Student: Which surface does the minibinder cover? The target is a YlxR domain-containing protein from the Terrabacteria group.

Target sequence: MPKKIPMRKCVATGEQLPKKELLRVVRTPEGTLAVDVTGRMNGHGAYLKKDVAVIEVAKKNNALAKALSQKIPDEFWDEIAKAMK

Starting binder: SMSLEELERQIEEVIERHRRLYGEGPYGSYGPGDSLDAIKEELSDEDMKRFIDFLVRFLRERGLEILDLEPLELQSYINQAYDEFMEELRRENQ

Folding the sequences together gives this model.
Amino acid sequence: MPKKIPMRKCVATGEQLPKKELLRVVRTPEGTLAVDVTGRMNGHGAYLKKDVAVIEVAKKNNALAKALSQKIPDEFWDEIAKAMK
Amino acid sequence: SMSLEELERQIEEVIERHRRLYGEGPYGSYGPGDSLDAIKEELSDEDMKRFIDFLVRFLRERGLEILDLEPLELQSYINQAYDEFMEELRRENQ
Repeated sequence: MPKKIPMRKCVATGEQLPKKELLRVVRTPEGTLAVDVTGRMNGHGAYLKKDVAVIEVAKKNNALAKALSQKIPDEFWDEIAKAMK
Repeated sequence: SMSLEELERQIEEVIERHRRLYGEGPYGSYGPGDSLDAIKEELSDEDMKRFIDFLVRFLRERGLEILDLEPLELQSYINQAYDEFMEELRRENQ
């Protein structure tokens, strides 16, 4: 039987997608925000669909801040947008 | 020796037990599973079996059991064991 593909939910849209189609964003144990390109950074993670249009959805519904229990600086949204390209 | 399937089951038990006790939402509860998934993408199936044996020994040497750890503790140990495992692989290839 084929292996199950890891699925996670995009916090902004609620879509269940393969992890490879999602960007992992973390709040590290040190309390900093980072885009996790390796998939194994320590900390609480949240996932966003790799689609720049989702950034505006996530800003409007405040989903990323809720998922990470922290305000999201404008500069960090720029990092997210860059990682989606 | 522990199979990948059994490791995955134990990781899920750690996450689910924590969720039952503290009510954490699903968005942040997958830490050690995320680390394992990333490692699976980086290693061959053969090296993955070696890593699992390494991880079990790594924890036992420290007096630890997977099922006794909190999710973020387990994630940290998995990542640390992986870094050490990869260092040993590099030495073997010198």

Tutor: It covers a basic patch around target R8, K19 and R24, plus the loop from T38 to G45. All structures and binding effects here are predictions, so experiments might disagree.

Student: Is the N79D mutant a better binder than the starting design?

Tutor: No, it is predicted to be far poorer. Binder N79, in helix 4, hydrogen bonds to target N42 and the backbone of R40. With aspartate, no reliable pose emerges, perhaps because it cannot donate hydrogen bonds as the amide does.

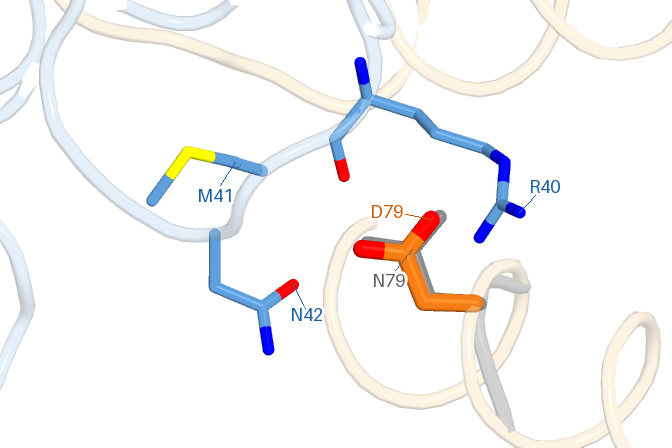
N79D is overlaid on the earlier pose near target R40, M41 and N42, with the old side chain gray, the new orange and the target blue. Dashes in these pictures mark polar contacts in a single prediction; a bond that most other predictions lack is treated as absent in the text.

Student: How do you rate S35Q with N79Y: helpful, harmful or neutral?

Tutor: Harmful, by prediction. Binder S35 and N79 both hydrogen bond to the backbone of target R40, and the mutant's placement is uncertain. Larger side chains may not fit there, but either substitution could be responsible.

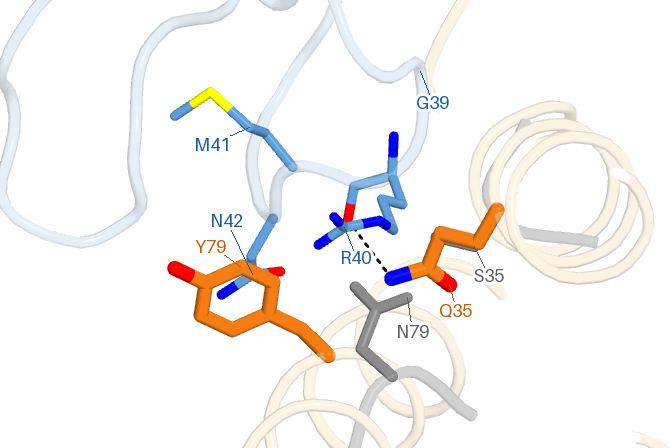
S35Q and N79Y appear beside target G39 through N42.

Student: Would you estimate that Y30R with L72M strengthens, weakens or preserves binding?

Tutor: It weakens it, by the computed estimate. Binder Y30 rests against target R8, and binder L72 against target G43 and H44. The new contacts are unresolved, though an arginine beside R8 could be repelled.

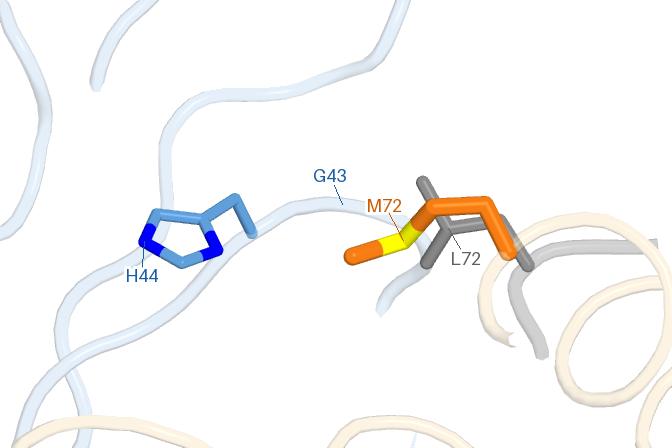
L72M is shown with target G43 and H44.

Student: If the binder carried Q75L, would binding get stronger?

Tutor: No, it is expected to weaken greatly. Binder Q75 hydrogen bonds to the backbone of target M41 and G43. A leucine side chain cannot, which may explain why the mutant finds no convincing position.

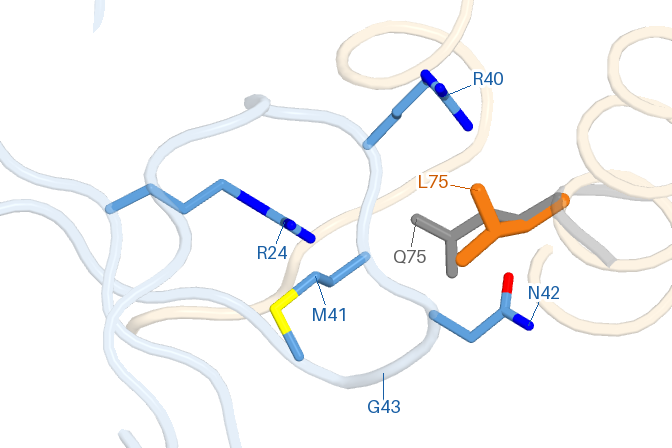
Q75L is overlaid on the earlier pose, with target R24 and R40 through G43.

Student: Does D34E with E41W make a better binder?

Tutor: No, a poorer one is predicted, with no dependable pose. Binder D34 forms salt bridges with target R8, K19 and R24, while binder E41 only grazes target K20. A longer acid might disturb that network, but the tryptophan could also matter.

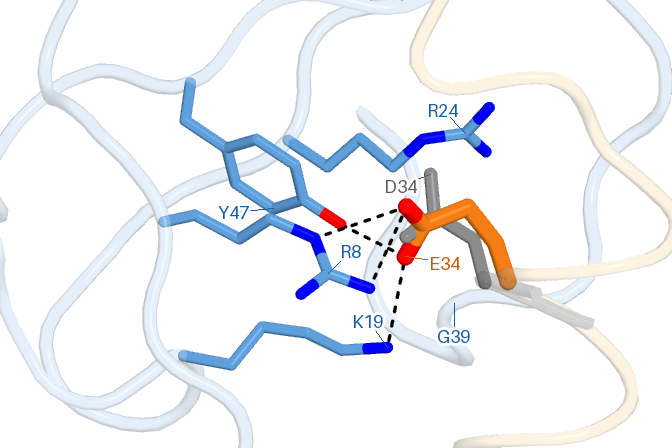
D34E appears among target R8, K19, R24 and Y47.

Student: Does D37E with A38S help, hurt or do neither?

Tutor: It hurts predicted binding. Binder D37 pairs with target R8 and K19, and binder A38 nestles against target G39 and R40. The mutant cannot be placed reliably, leaving the cause open.

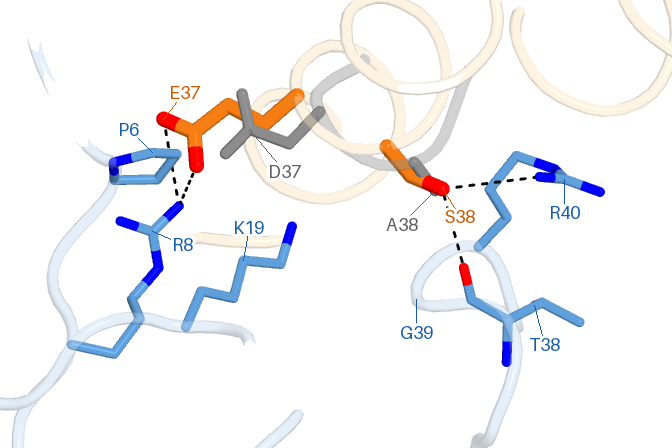
D37E and A38S are shown with target R8, K19, G39 and R40.

Student: What is your estimate for G33E?

Tutor: It greatly strengthens modelled binding and becomes the best design so far. Like the glycine, binder E33 in helix 2 only brushes target R8, so direct contact does not explain the gain. Elsewhere, binder G28 and S29 gain backbone hydrogen bonds with target G45, while some contacts go, including binder Y30 against target R8. Glutamate may steady the helix or suit the positive surroundings.

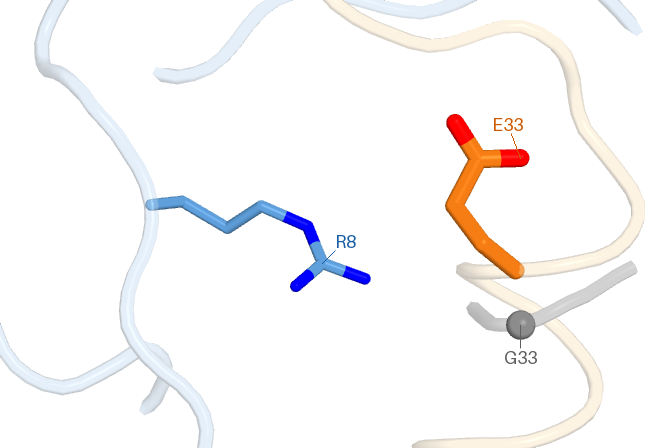
G33E is shown beside target R8.

Student: With E33 carried forward, would Y30R plus E33D make binding stronger?

Tutor: No, it is predicted to weaken sharply. Binder D33 gains a salt bridge with target R8, but binder R30 puts a positive charge near that same arginine, where Y30 had a backbone hydrogen bond to target H44. Binder G28 also loses its bond to target G45. Repulsion is plausible, though the substitutions are not separated.

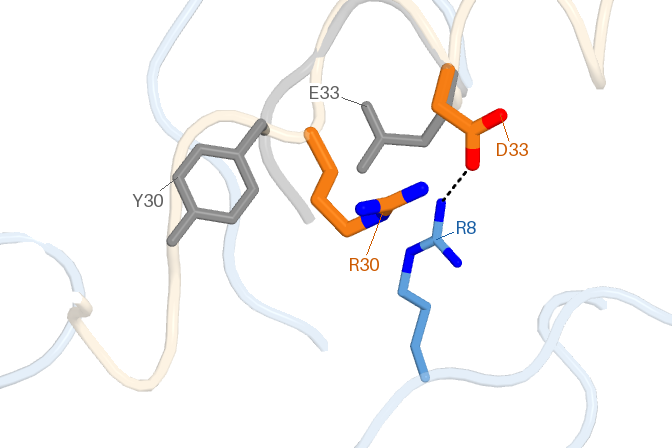
Y30R and E33D appear near target R8, with the old binder overlaid on the new pose.

Student: Does N79D improve on the design carrying E33?

Tutor: No, predicted binding is again far poorer. Binder N79 still bonds to target R40 and N42, and aspartate leaves the pose unresolved. This position seems to need a donor, even on a basic target.

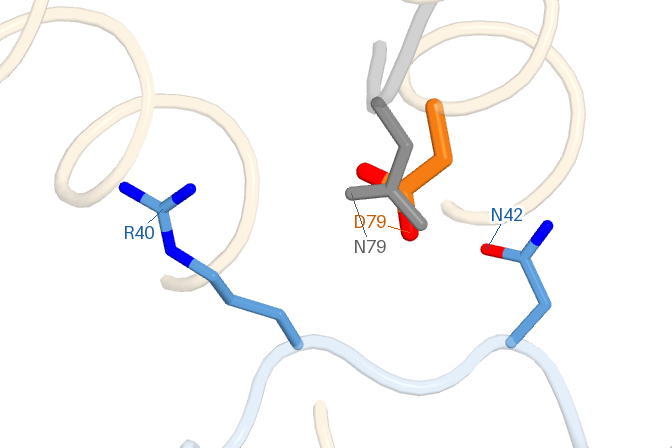
N79D is shown with target R40 and N42.

Student: How would you rate Q75H with Y82K?

Tutor: Very harmful in the predictions, with no trustworthy pose. Histidine may miss the backbone bonds of binder Q75, while lysine replaces a ring lying against target R40 with a like charge. Either could contribute.

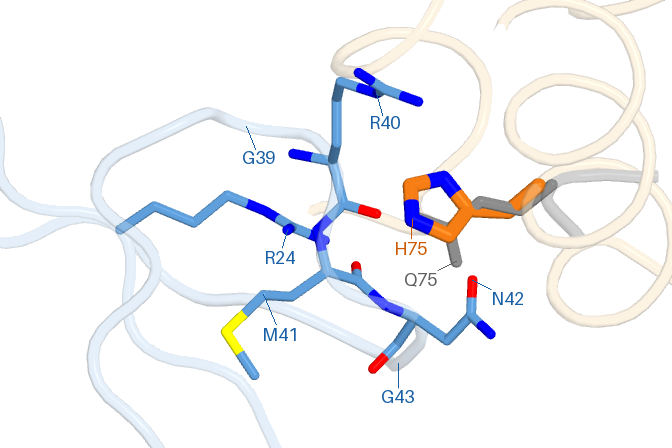
Q75H appears with target R24 and G39 through G43.

Student: Does K40E with L72Y strengthen, weaken or preserve binding?

Tutor: It weakens computed binding. Binder E40 gains packing and a backbone hydrogen bond with target K3, which the lysine hardly reaches. Binder Y72, however, loses leucine's fit against target G43 and H44 and makes no lasting contact.

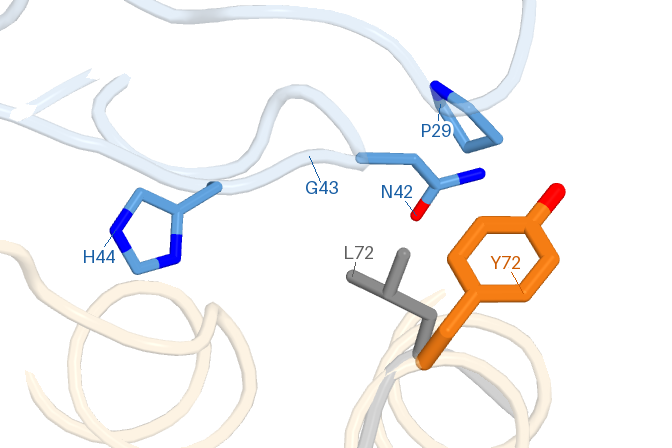
L72Y is shown near target P29, N42, G43 and H44.

Student: Would L72Y alone make binding stronger?

Tutor: No, it too is expected to weaken it. The same packing disappears, as does the bond between binder G28 and target G45. Tyrosine is therefore enough to cause a loss, possibly because its ring is too bulky here.

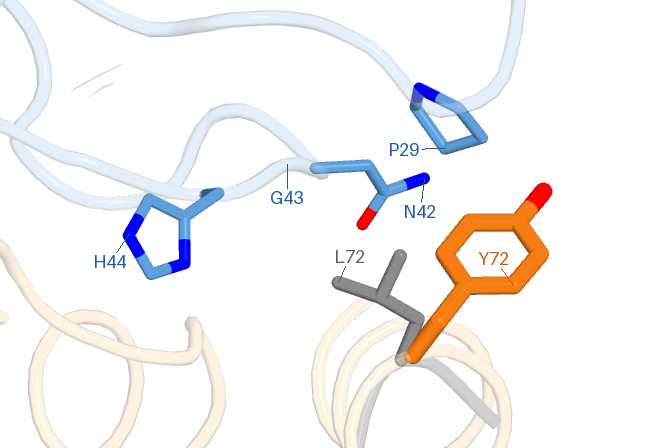
L72Y alone appears with target P29, N42, G43 and H44.

Student: Is the D37E mutant better than the best design so far?

Tutor: No, they are predicted to be on par, so D37 stays. Binder E37 still touches target P6 and trades the salt bridge with target R8 for packing against K19. That bridge appears dispensable.

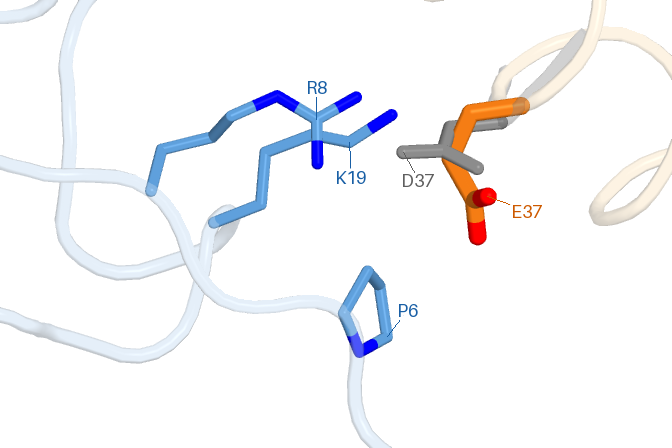
D37E is shown with target P6, R8 and K19.

Student: And D37H: helpful, harmful or neutral?

Tutor: Very harmful, as modelled. Binder H37 touches target P6 and K19 and even hydrogen bonds to K19, but binder E41 loses its salt bridge to that lysine. Since glutamate is tolerated, negative charge at 37 probably matters more than a particular contact.

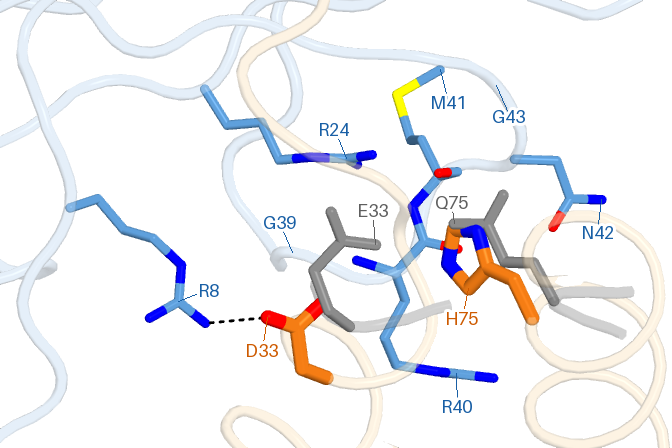
Q75H and E33D appear with target R8, R24 and G39 through G43.

Student: That was D37H, but before it in the series comes E33D with Q75H. What is your estimate there?

Tutor: It greatly weakens predicted binding, leaving no clear pose. Binder E33 only skims target R8, whereas binder Q75 bonds to the backbone of target M41 and G43. Losing those bonds is a plausible cause, but neither substitution is tested alone. Like D37H, which follows it, this mutant is not kept.

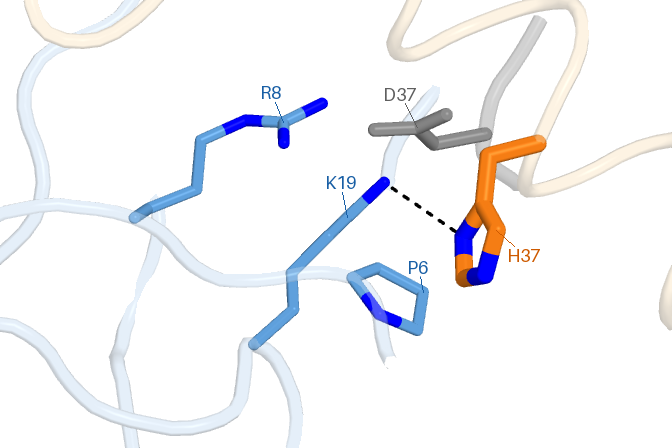
D37H is shown with target P6, R8 and K19.

Student: If the binder carried G28S and E70M, would binding get stronger?

Tutor: Yes, much stronger by prediction, making this the best design so far. Binder S28 keeps the backbone bond with target G45, adds hydrogen bonds to the backbone of target K9 and Y47, and rests against Y47. Binder P26 also settles against target K66 and A67. Binder position 70 makes no steady contact before or after. The contacts suggest a role for serine, but its effect is not isolated.

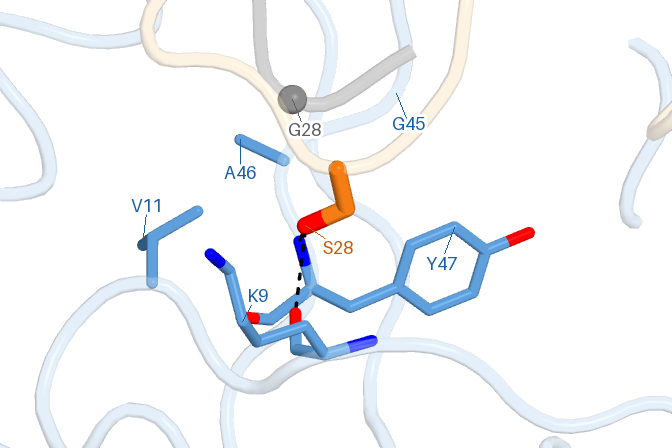
G28S appears among target K9, V11, G45, A46 and Y47.

Student: With both retained, does G31E give a better binder?

Tutor: No, a far poorer one is predicted. Binder G31 lightly touches target R24 and G43. Glutamate gains a hydrogen bond to target H44, but binder P26 loses its packing and binder S28 its bond to target K9. Glycine may permit the loop shape those contacts need.

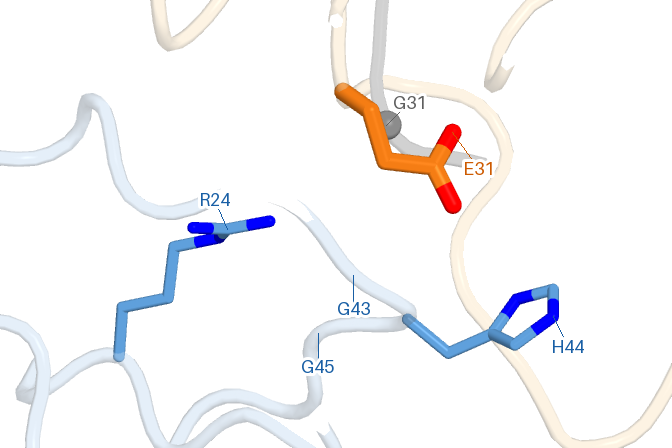
G31E is shown with target R24, G43, H44 and G45.

Student: Which design is best overall?

Tutor: The one carrying G28S, G33E and E70M. It is predicted to bind far better than the start, with a confidently modelled interface.

Final sequence: SMSLEELERQIEEVIERHRRLYGEGPYSSYGPEDSLDAIKEELSDEDMKRFIDFLVRFLRERGLEILDLMPLELQSYINQAYDEFMEELRRENQ

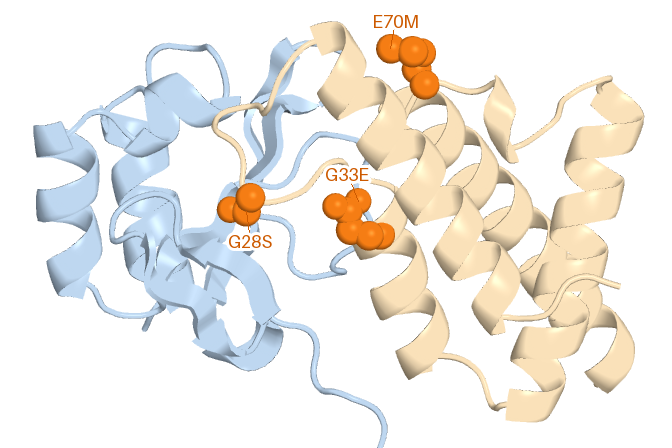
The final complex shows the target in pale blue and the binder in pale orange, with substituted side chains as orange spheres.

Student: What does this target want from a binder?

Tutor: The predictions favor acids on binder helix 2 facing the basic patch: E33, D34 against target R8 and R24, and either aspartate or glutamate at 37. Along the target loop, they favor the amides of binder Q75 and N79 for hydrogen bonding, and leucine at 72 for packing. Binder S35, A38, E42 and Y82 surround target R40. In the binder's loop, they favor small residues, with G31 retained and S28, introduced alongside M70, reaching the target backbone.

They disfavor aspartate at binder position 79, leucine at 75, tyrosine at 72, histidine at 37 and glutamate at 31. Positive charge beside the target's arginines also looks risky, although that evidence comes only from paired substitutions.